The starting design was a 114-residue nanobody (VHH) modelled against a nuclear transport factor 2 family protein from Emcibacter. All structures and binding outcomes described here were predicted computationally, not measured.

Target sequence: MTIMTDKNLTETLVALEHRLLEAGATACAATFAELLHDDFVEIGKSGRRFVKSDFPEALSGPAPAVSLSDPELRPVTDTLALLLYTTTVTGRDGHIASQARRSSLWQLTDGRWQMIFHQGTPAGIT

Starting nanobody sequence: QVQLVESGGGLVQVGGSLRLSCVVSGSISNLPLMGWYRQAPGKRREMVADILSDGTTFYAGSVKGRFTISRDNAKKTSYLQMNNVKPEDTGVYYCRLINLKIYWGQGTQVTVSS

This is the structural model for those sequences.
Amino acid sequence: MTIMTDKNLTETLVALEHRLLEAGATACAATFAELLHDDFVEIGKSGRRFVKSDFPEALSGPAPAVSLSDPELRPVTDTLALLLYTTTVTGRDGHIASQARRSSLWQLTDGRWQMIFHQGTPAGIT
Amino acid sequence: QVQLVESGGGLVQVGGSLRLSCVVSGSISNLPLMGWYRQAPGKRREMVADILSDGTTFYAGSVKGRFTISRDNAKKTSYLQMNNVKPEDTGVYYCRLINLKIYWGQGTQVTVSS
Repeated sequence: MTIMTDKNLTETLVALEHRLLEAGATACAATFAELLHDDFVEIGKSGRRFVKSDFPEALSGPAPAVSLSDPELRPVTDTLALLLYTTTVTGRDGHIASQARRSSLWQLTDGRWQMIFHQGTPAGIT
Repeated sequence: QVQLVESGGGLVQVGGSLRLSCVVSGSISNLPLMGWYRQAPGKRREMVADILSDGTTFYAGSVKGRFTISRDNAKKTSYLQMNNVKPEDTGVYYCRLINLKIYWGQGTQVTVSS
């Protein structure tokens, strides 16, 4: 196994973040089972607390167009990394509907990266 | 510039097999997540399979056990082996790459006939 540089790890974790976003849109339970740690906790933009067993049902419904930008990786240990980024939701009219600042903790367990924590905070004027 | 070129689509009989290939070219060296999506007429584009650079795979439930995704990192290529195909597998199959950005191929038609 090649030791991953911070750039390579950033790209990998961002790709996994995209995978989770899309799994929510398609209600793909297998992806959540694979990528969420059993101890996973999320604090949603509304302040609601979610655990692994809430997914994908917590995210069911029409998926908006979501893009991910400005990723920043902060390694904590050899097996724990904090990923910071911004999501932008684009409405059907092509204009920005909302933005959120997001943080995820990813843990390397048995050679696989799994998300153990996620929090989204609304970004905007108010 | 980055290009994703699909090949291997076409007509296949129900219960038959088909192999799709996607080659990534251009100024990109890191391919963390490659995958395949499909879209049938009048339906939403849906995930079929994804594969990480370390070989970890993800499948839609509708294809699990019938389709196998693989990759050749040296050739910057992903493959989708479609076995025991069904009429509902008909659609345009798109190659996808995610790193910091999302890249899509132009798509290749797969038609399953009885």

Residues are numbered sequentially along each chain, not by an antibody numbering scheme. The nanobody lay mainly along a helical stretch of the target, from E11 to E22. In CDR1, N30 and P32 met target E11, while L33 rested on target A15 and R19. In CDR2, D50 formed a salt bridge with that arginine, and F58 reached from it to target E34 and L35. The CDR3 residues I98, L100 and I102 covered target E11, V14, A15 and H18, and both CDR3 R96 and framework Y37 bonded to target E22.

## Mutant 1: L52F

L52F, in CDR2, was predicted to be deleterious relative to the starting design. The leucine had only grazed target L16, and the mutant could not be placed reliably. So marginal a contact explains little, although the ring may have been too bulky.

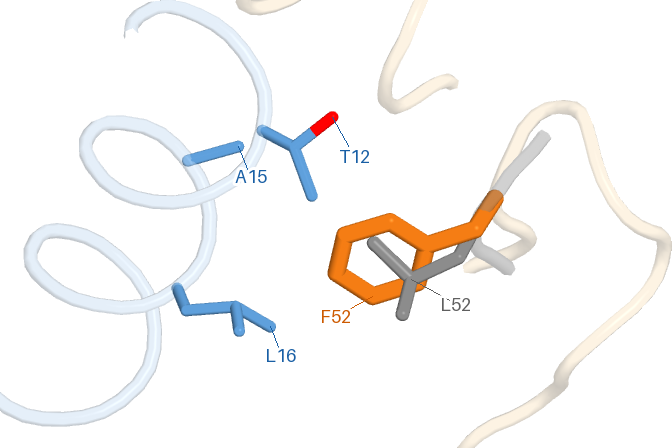
L52F near target T12, A15 and L16, with the old side chain in gray, the new one in orange and target residues in blue. The close-ups each come from a single predicted structure, whose polar contacts are dashed; the discussion ignores those that don't recur across predictions.

## Mutant 2: D50R+L52N

The calculation strongly disfavored the CDR2 pair D50R+L52N and found no convincing binding mode. D50R replaced the acidic partner of target R19 with a like charge, a plausible cause, though its effect could not be separated from that of L52N.

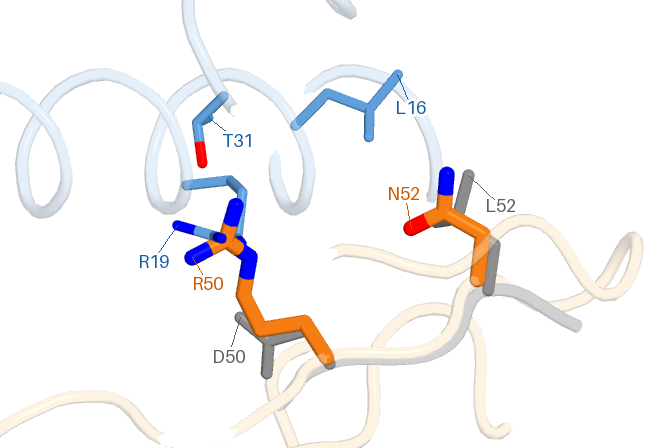
D50R+L52N laid onto the earlier pose, with target L16, R19 and T31.

## Mutant 3: N30H+P32M

N30H+P32M, in CDR1, was predicted to be highly deleterious. Both original residues had lain against target E11, with N30 hydrogen-bonded to it, and the mutant had no dependable pose. Losing that bond or the proline's restraint on the loop could have been responsible.

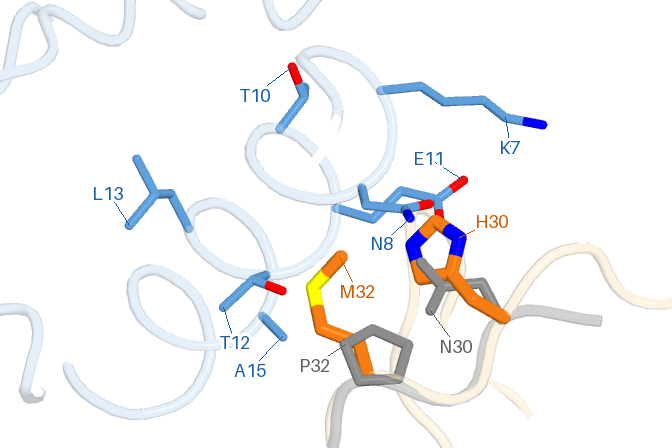
N30H+P32M laid onto the earlier pose, near target K7, E11, T12 and A15.

## Mutant 4: F58Y+R96N

F58Y+R96N was predicted to be beneficial and became the running best. Y58 kept the contacts with target E34 and L35, exchanged R19 for L16 and R112, and hydrogen-bonded to the backbone of target W113, as a phenylalanine side chain cannot. In CDR3, position 96 traded its salt bridge with target E22 for a hydrogen bond to R19. Binder Y37 also bonded to that arginine and binder R44 reached target A27, while L33 and L100 lost touch with target R19 and V14, respectively. Either mutation, or both, could have produced the gain.

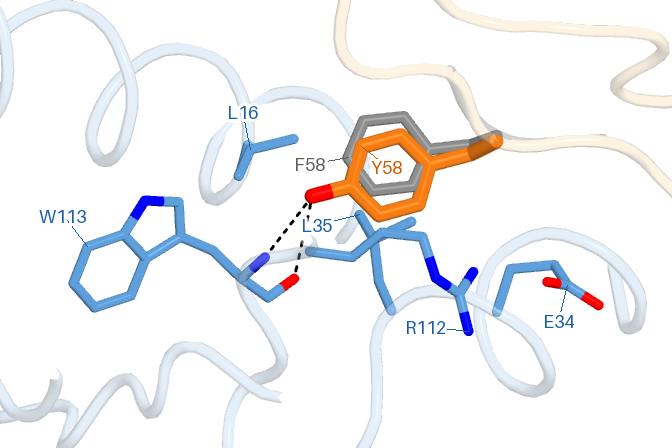
F58Y with target L16, E34, L35, R112 and W113, the old binder laid onto the new pose.

## Mutant 5: Y58R+I98F

Y58R+I98F was heavily disfavored against the new running best. R58 gained a salt bridge with target E34 and a hydrogen bond to T31, but lost the W113 bond and brought positive charge close to target R19. F98 retained the isoleucine's contacts and added target E22. The pose shifted and binder Y37 let go of R19, suggesting that the new contacts did not repay the disruption.

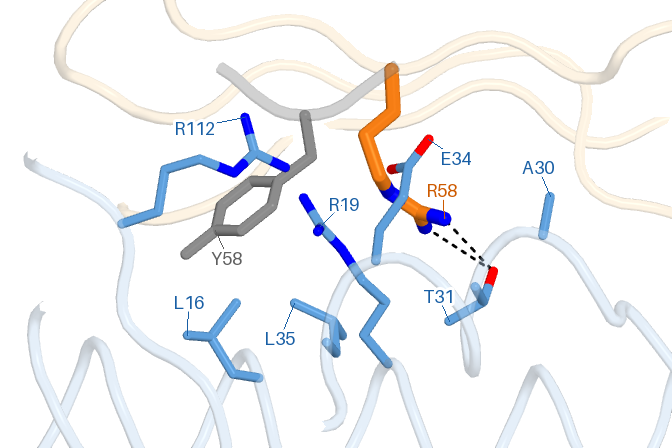
Y58R among target R19, T31, E34, L35 and R112.

## Mutant 6: P32E

On its own, P32E was predicted to be severely deleterious, leaving the nanobody without a credible placement. The proline had fitted against target E11 and A15. Glutamate probably both loosened CDR1 and introduced repulsion from E11.

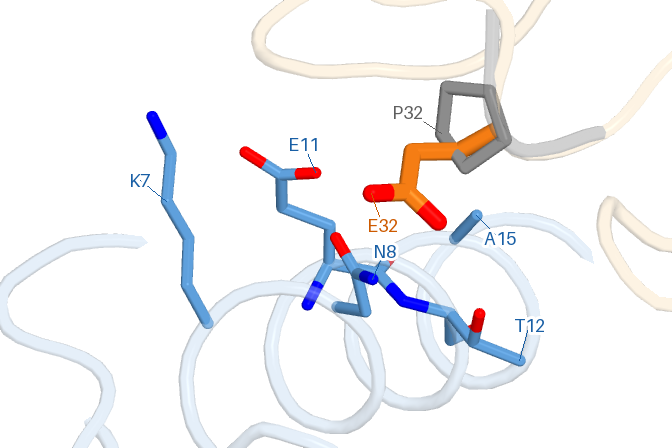
P32E laid onto the earlier pose, near target E11, T12 and A15.

## Mutant 7: D50W

The single mutation D50W was strongly disfavored by the calculation, and no reliable complex emerged. Tryptophan could not reproduce the salt bridge to target R19, and its bulk may also have crowded the centre of the interface.

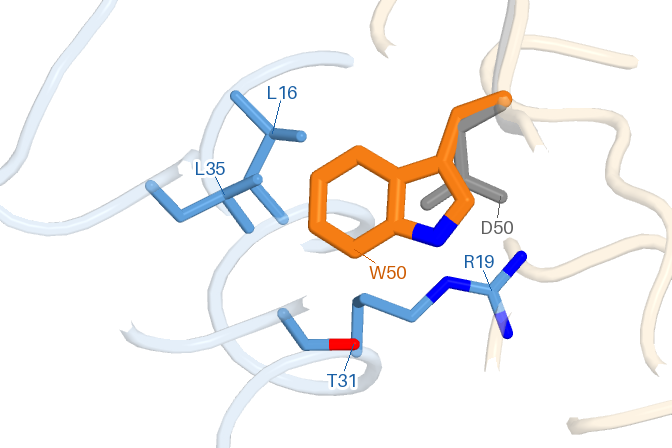
D50W laid onto the earlier pose, with target L16, R19, T31 and L35.

## Mutant 8: Y58F+N99V

Y58F+N99V was predicted to be markedly deleterious. F58 touched target L16, R19 and L35, but lost E34, R112 and the hydrogen bond to W113. Elsewhere, binder R45 lost a salt bridge with target E22, although binder L100 reached target L68. Position 99 only skimmed the target with either side chain, so the missing hydroxyl was the likelier, though unproven, cause.

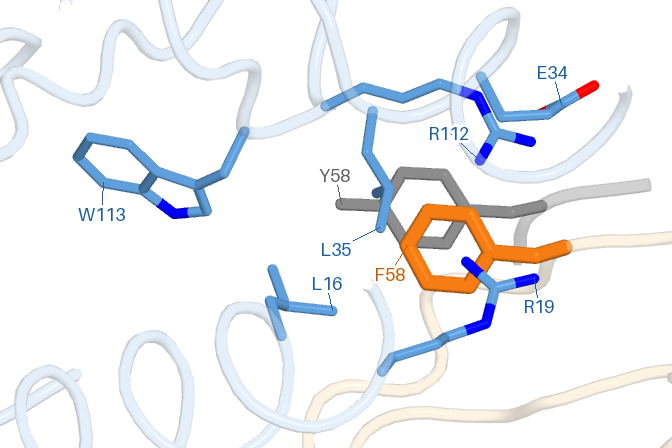
Y58F with target L16, R19, E34, L35, R112 and W113.

## Mutant 9: L100M

The calculation favored L100M, which was carried into the running best. This CDR3 position kept its backbone hydrogen bond to target H18, and the longer, more flexible methionine also packed against target L68. Binder L33 regained target R19 and binder M47 met target A30, although the R45 salt bridge disappeared. A better nonpolar fit plausibly explained the improvement.

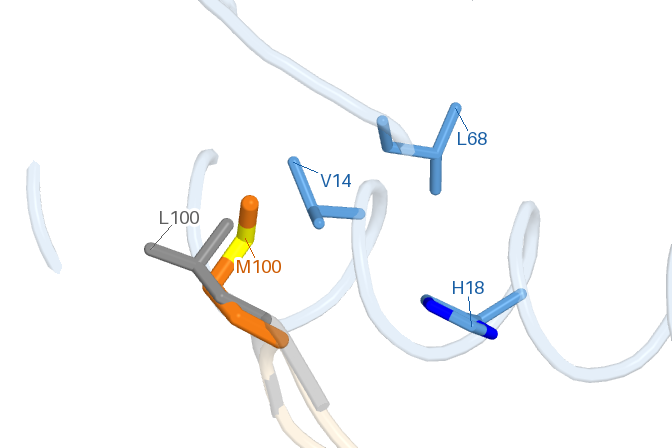
L100M beside target V14, H18 and L68.

## Mutant 10: D50G+N99R

D50G+N99R was predicted to be very deleterious, and its pose was uncertain. Glycine removed the salt bridge to target R19, whereas N99 had made only glancing contact with target A15 and H18. The first change was the more obvious liability, but the added arginine may have contributed.

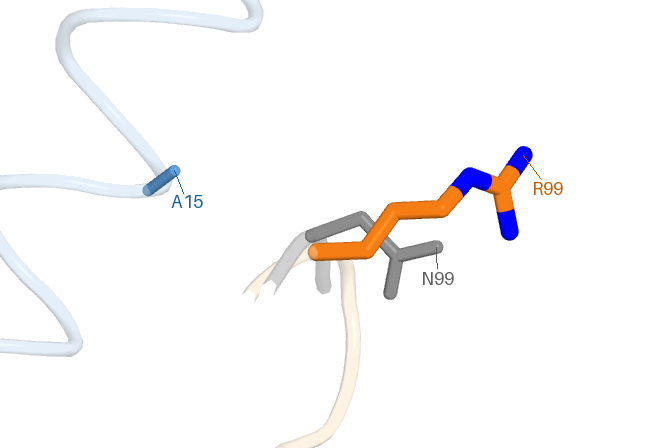
N99R laid onto the earlier pose, near target A15.

## Mutant 11: D50S+N99D

D50S+N99D was sharply disfavored and could not be positioned with confidence. Serine is polar but cannot balance the charge of target R19, and an aspartate at the peripheral position 99 apparently offered no substitute.

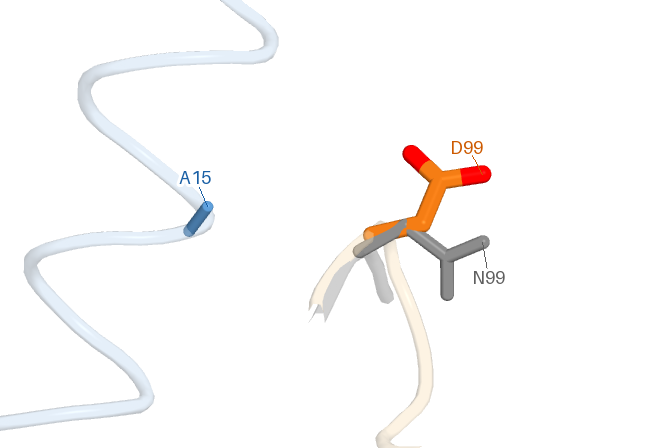
N99D near target A15.

## Mutant 12: S53R+I98E

The calculation weighed heavily against S53R+I98E, which had no well-defined pose. S53, in CDR2, had made no lasting contact, but I98 had covered target A15, H18 and R19. Burying a carboxylate there may have been costly despite the nearby arginine, though neither mutation was tested alone.

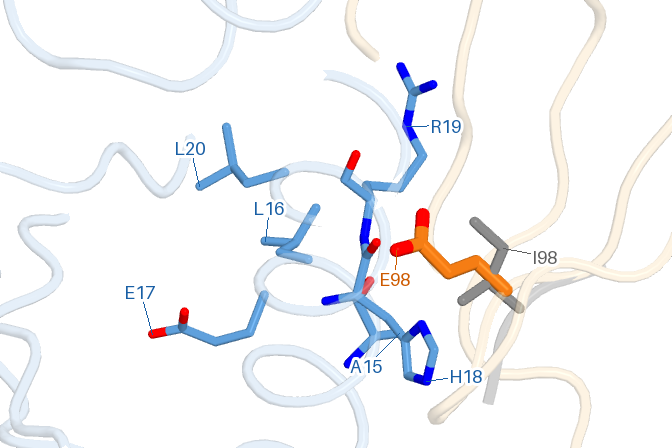
I98E laid onto the earlier pose, near target A15, H18 and R19.

## Mutant 13: N30R+P32Q

N30R+P32Q was predicted to be strongly deleterious. Where N30 had by now only brushed target E11, R30 formed a salt bridge, but it also approached the like-charged target K7. Q32 hydrogen-bonded to target T12 while giving up A15, and binder L33 lost target L16. The added polar bonds seemingly failed to offset the repulsion, the lost packing or the removal of proline.

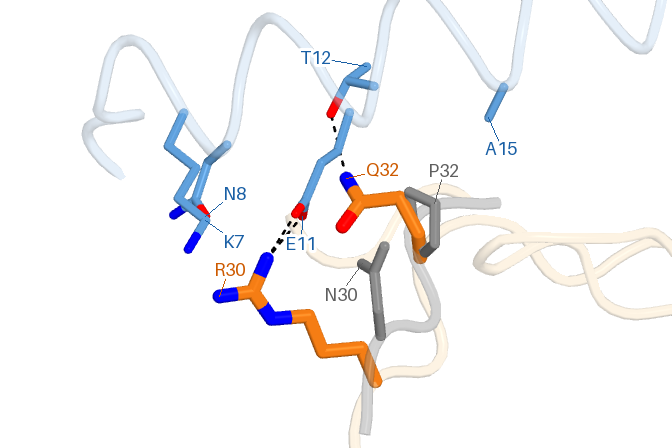
N30R+P32Q near target K7, E11, T12 and A15.

## Mutant 14: L33V+I102N

L33V+I102N was favored by the calculation and became the running best. The smaller V33 stayed on target A15 and L16 but withdrew from R19. N102 left target H18 and hydrogen-bonded to E22, giving that carboxylate a polar partner in place of a hydrocarbon. The backbone of binder N99 also bonded to target H18, although binder I98 lost target A15 and binder K64 neared the like-charged target R112. The two mutations' shares of the gain remained unresolved.

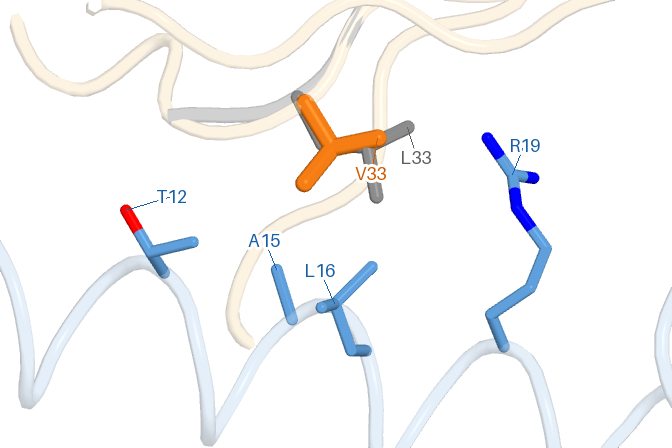
L33V with target T12, A15, L16 and R19.

## Mutant 15: N102F

N102F was predicted to be highly deleterious. The ring packed against target H18 and E22, and binder W104 also met E22, but the asparagine's hydrogen bond was gone. This suggested that the glutamate was better served by a hydrogen-bond donor than by nonpolar cover.

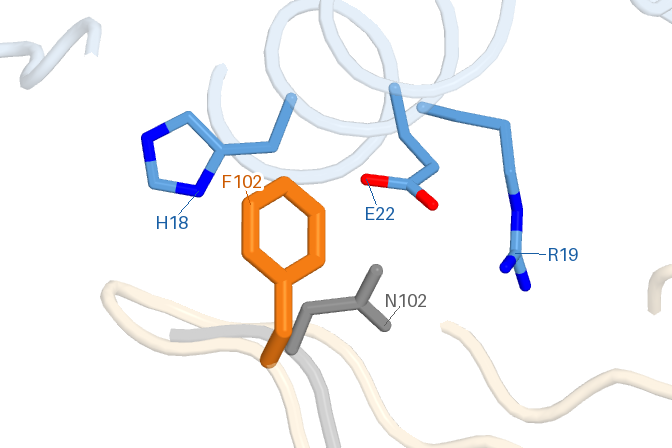
N102F beside target H18, R19 and E22.

## Mutant 16: N96R

The reversion N96R was strongly disfavored and yielded no trustworthy pose. It replaced a hydrogen-bond partner of target R19 with a long, like-charged side chain. Arginine had paired with target E22 in the starting design, so its cost here probably depended on the remodelled surroundings.

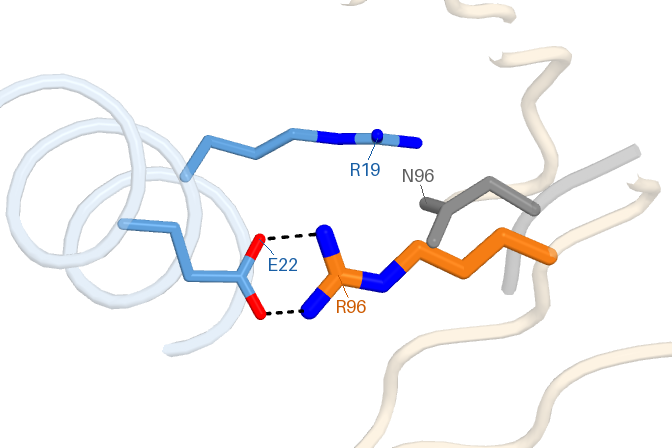
N96R near target R19 and E22.

## Mutant 17: D54T+Y58F

For the CDR2 pair D54T+Y58F, the predicted effect was severely deleterious, with no settled binding mode. D54 had rested against target M4, and Y58 had bonded to the backbone of target W113. The result again pointed to the tyrosine hydroxyl without isolating it.

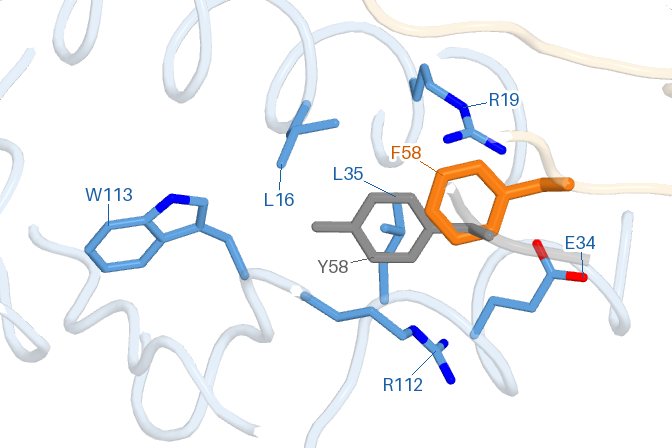
Y58F near target E34, L35, R112 and W113.

## Mutant 18: N96R+K101H

N96R+K101H was heavily disfavored, and the complex was poorly defined. Binder K101 had scarcely contacted target H18. Since N96R alone had behaved similarly, it was sufficient to explain the result, and the histidine provided no rescue.

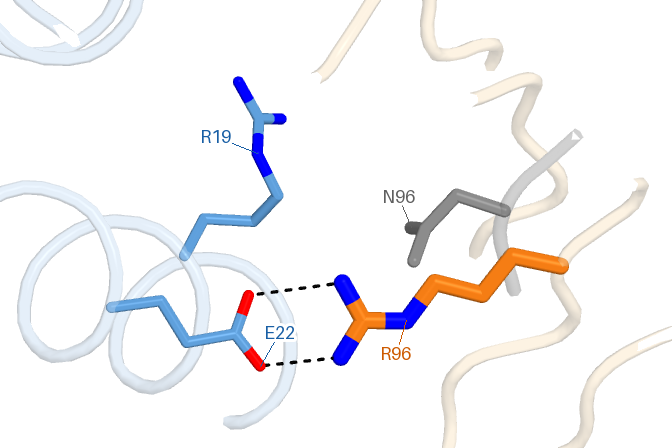
N96R with target R19 and E22.

## Mutant 19: G35S+D54F

G35S+D54F was predicted to be markedly deleterious and lacked a reliable pose. Binder G35, in CDR1, had lain at the edge of contact with target R19, and binder D54 against target M4. Either larger side chain might have caused crowding, but the contacts did not settle the matter.

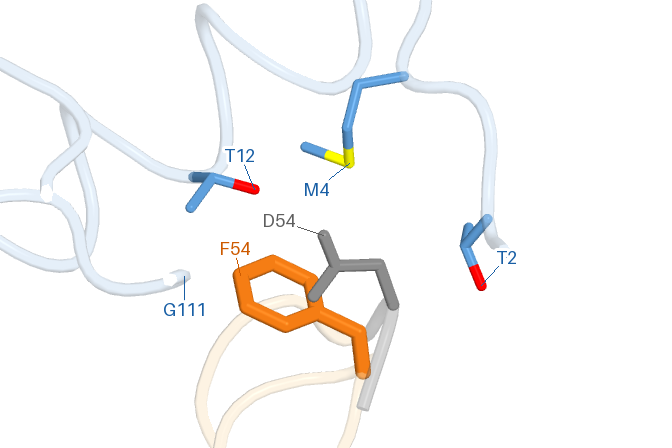
D54F near target T2, M4, T12 and G111.

## The resulting design

The best design overall was mutant 14, which carried L33V+F58Y+R96N+L100M+I102N. The calculation favored it greatly over the starting design, although its interface was predicted with only moderate confidence.

Final nanobody sequence: QVQLVESGGGLVQVGGSLRLSCVVSGSISNLPVMGWYRQAPGKRREMVADILSDGTTYYAGSVKGRFTISRDNAKKTSYLQMNNVKPEDTGVYYCNLINMKNYWGQGTQVTVSS

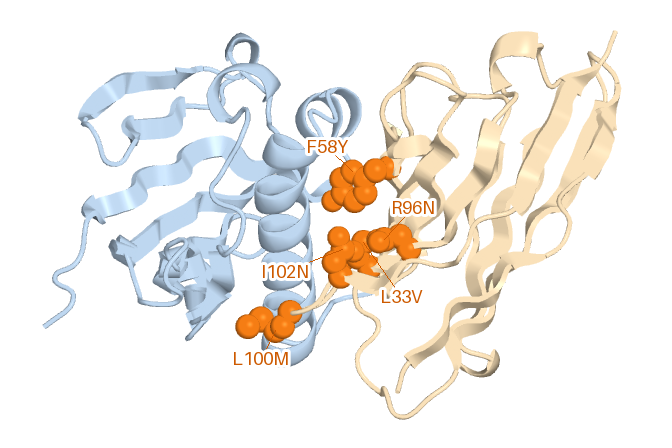
The final complex, with the target in pale blue, the binder in pale orange and the side chains that differ from the start as orange spheres.

The predictions favored a binder organized around target R19, with aspartate at binder position 50 supplying a salt bridge and Y37 and N96 supplying hydrogen bonds. They also favored a tyrosine at 58, lying on target E34, L35 and R112 and bonding to the W113 backbone, and a small polar donor at 102 facing target E22. Nonpolar side chains suited the remaining surface: binder P32 and V33 over target A15, I98 over target H18 and R19, and a flexible methionine at 100 reaching target V14 and L68.

Every mutant that replaced binder D50, P32 or Y58 was strongly disfavored, though Y58 was never replaced alone. The predictions further argued against additional positive charge near target R19, an acid facing target E11, and large aromatic rings at binder positions 50, 52 or 102.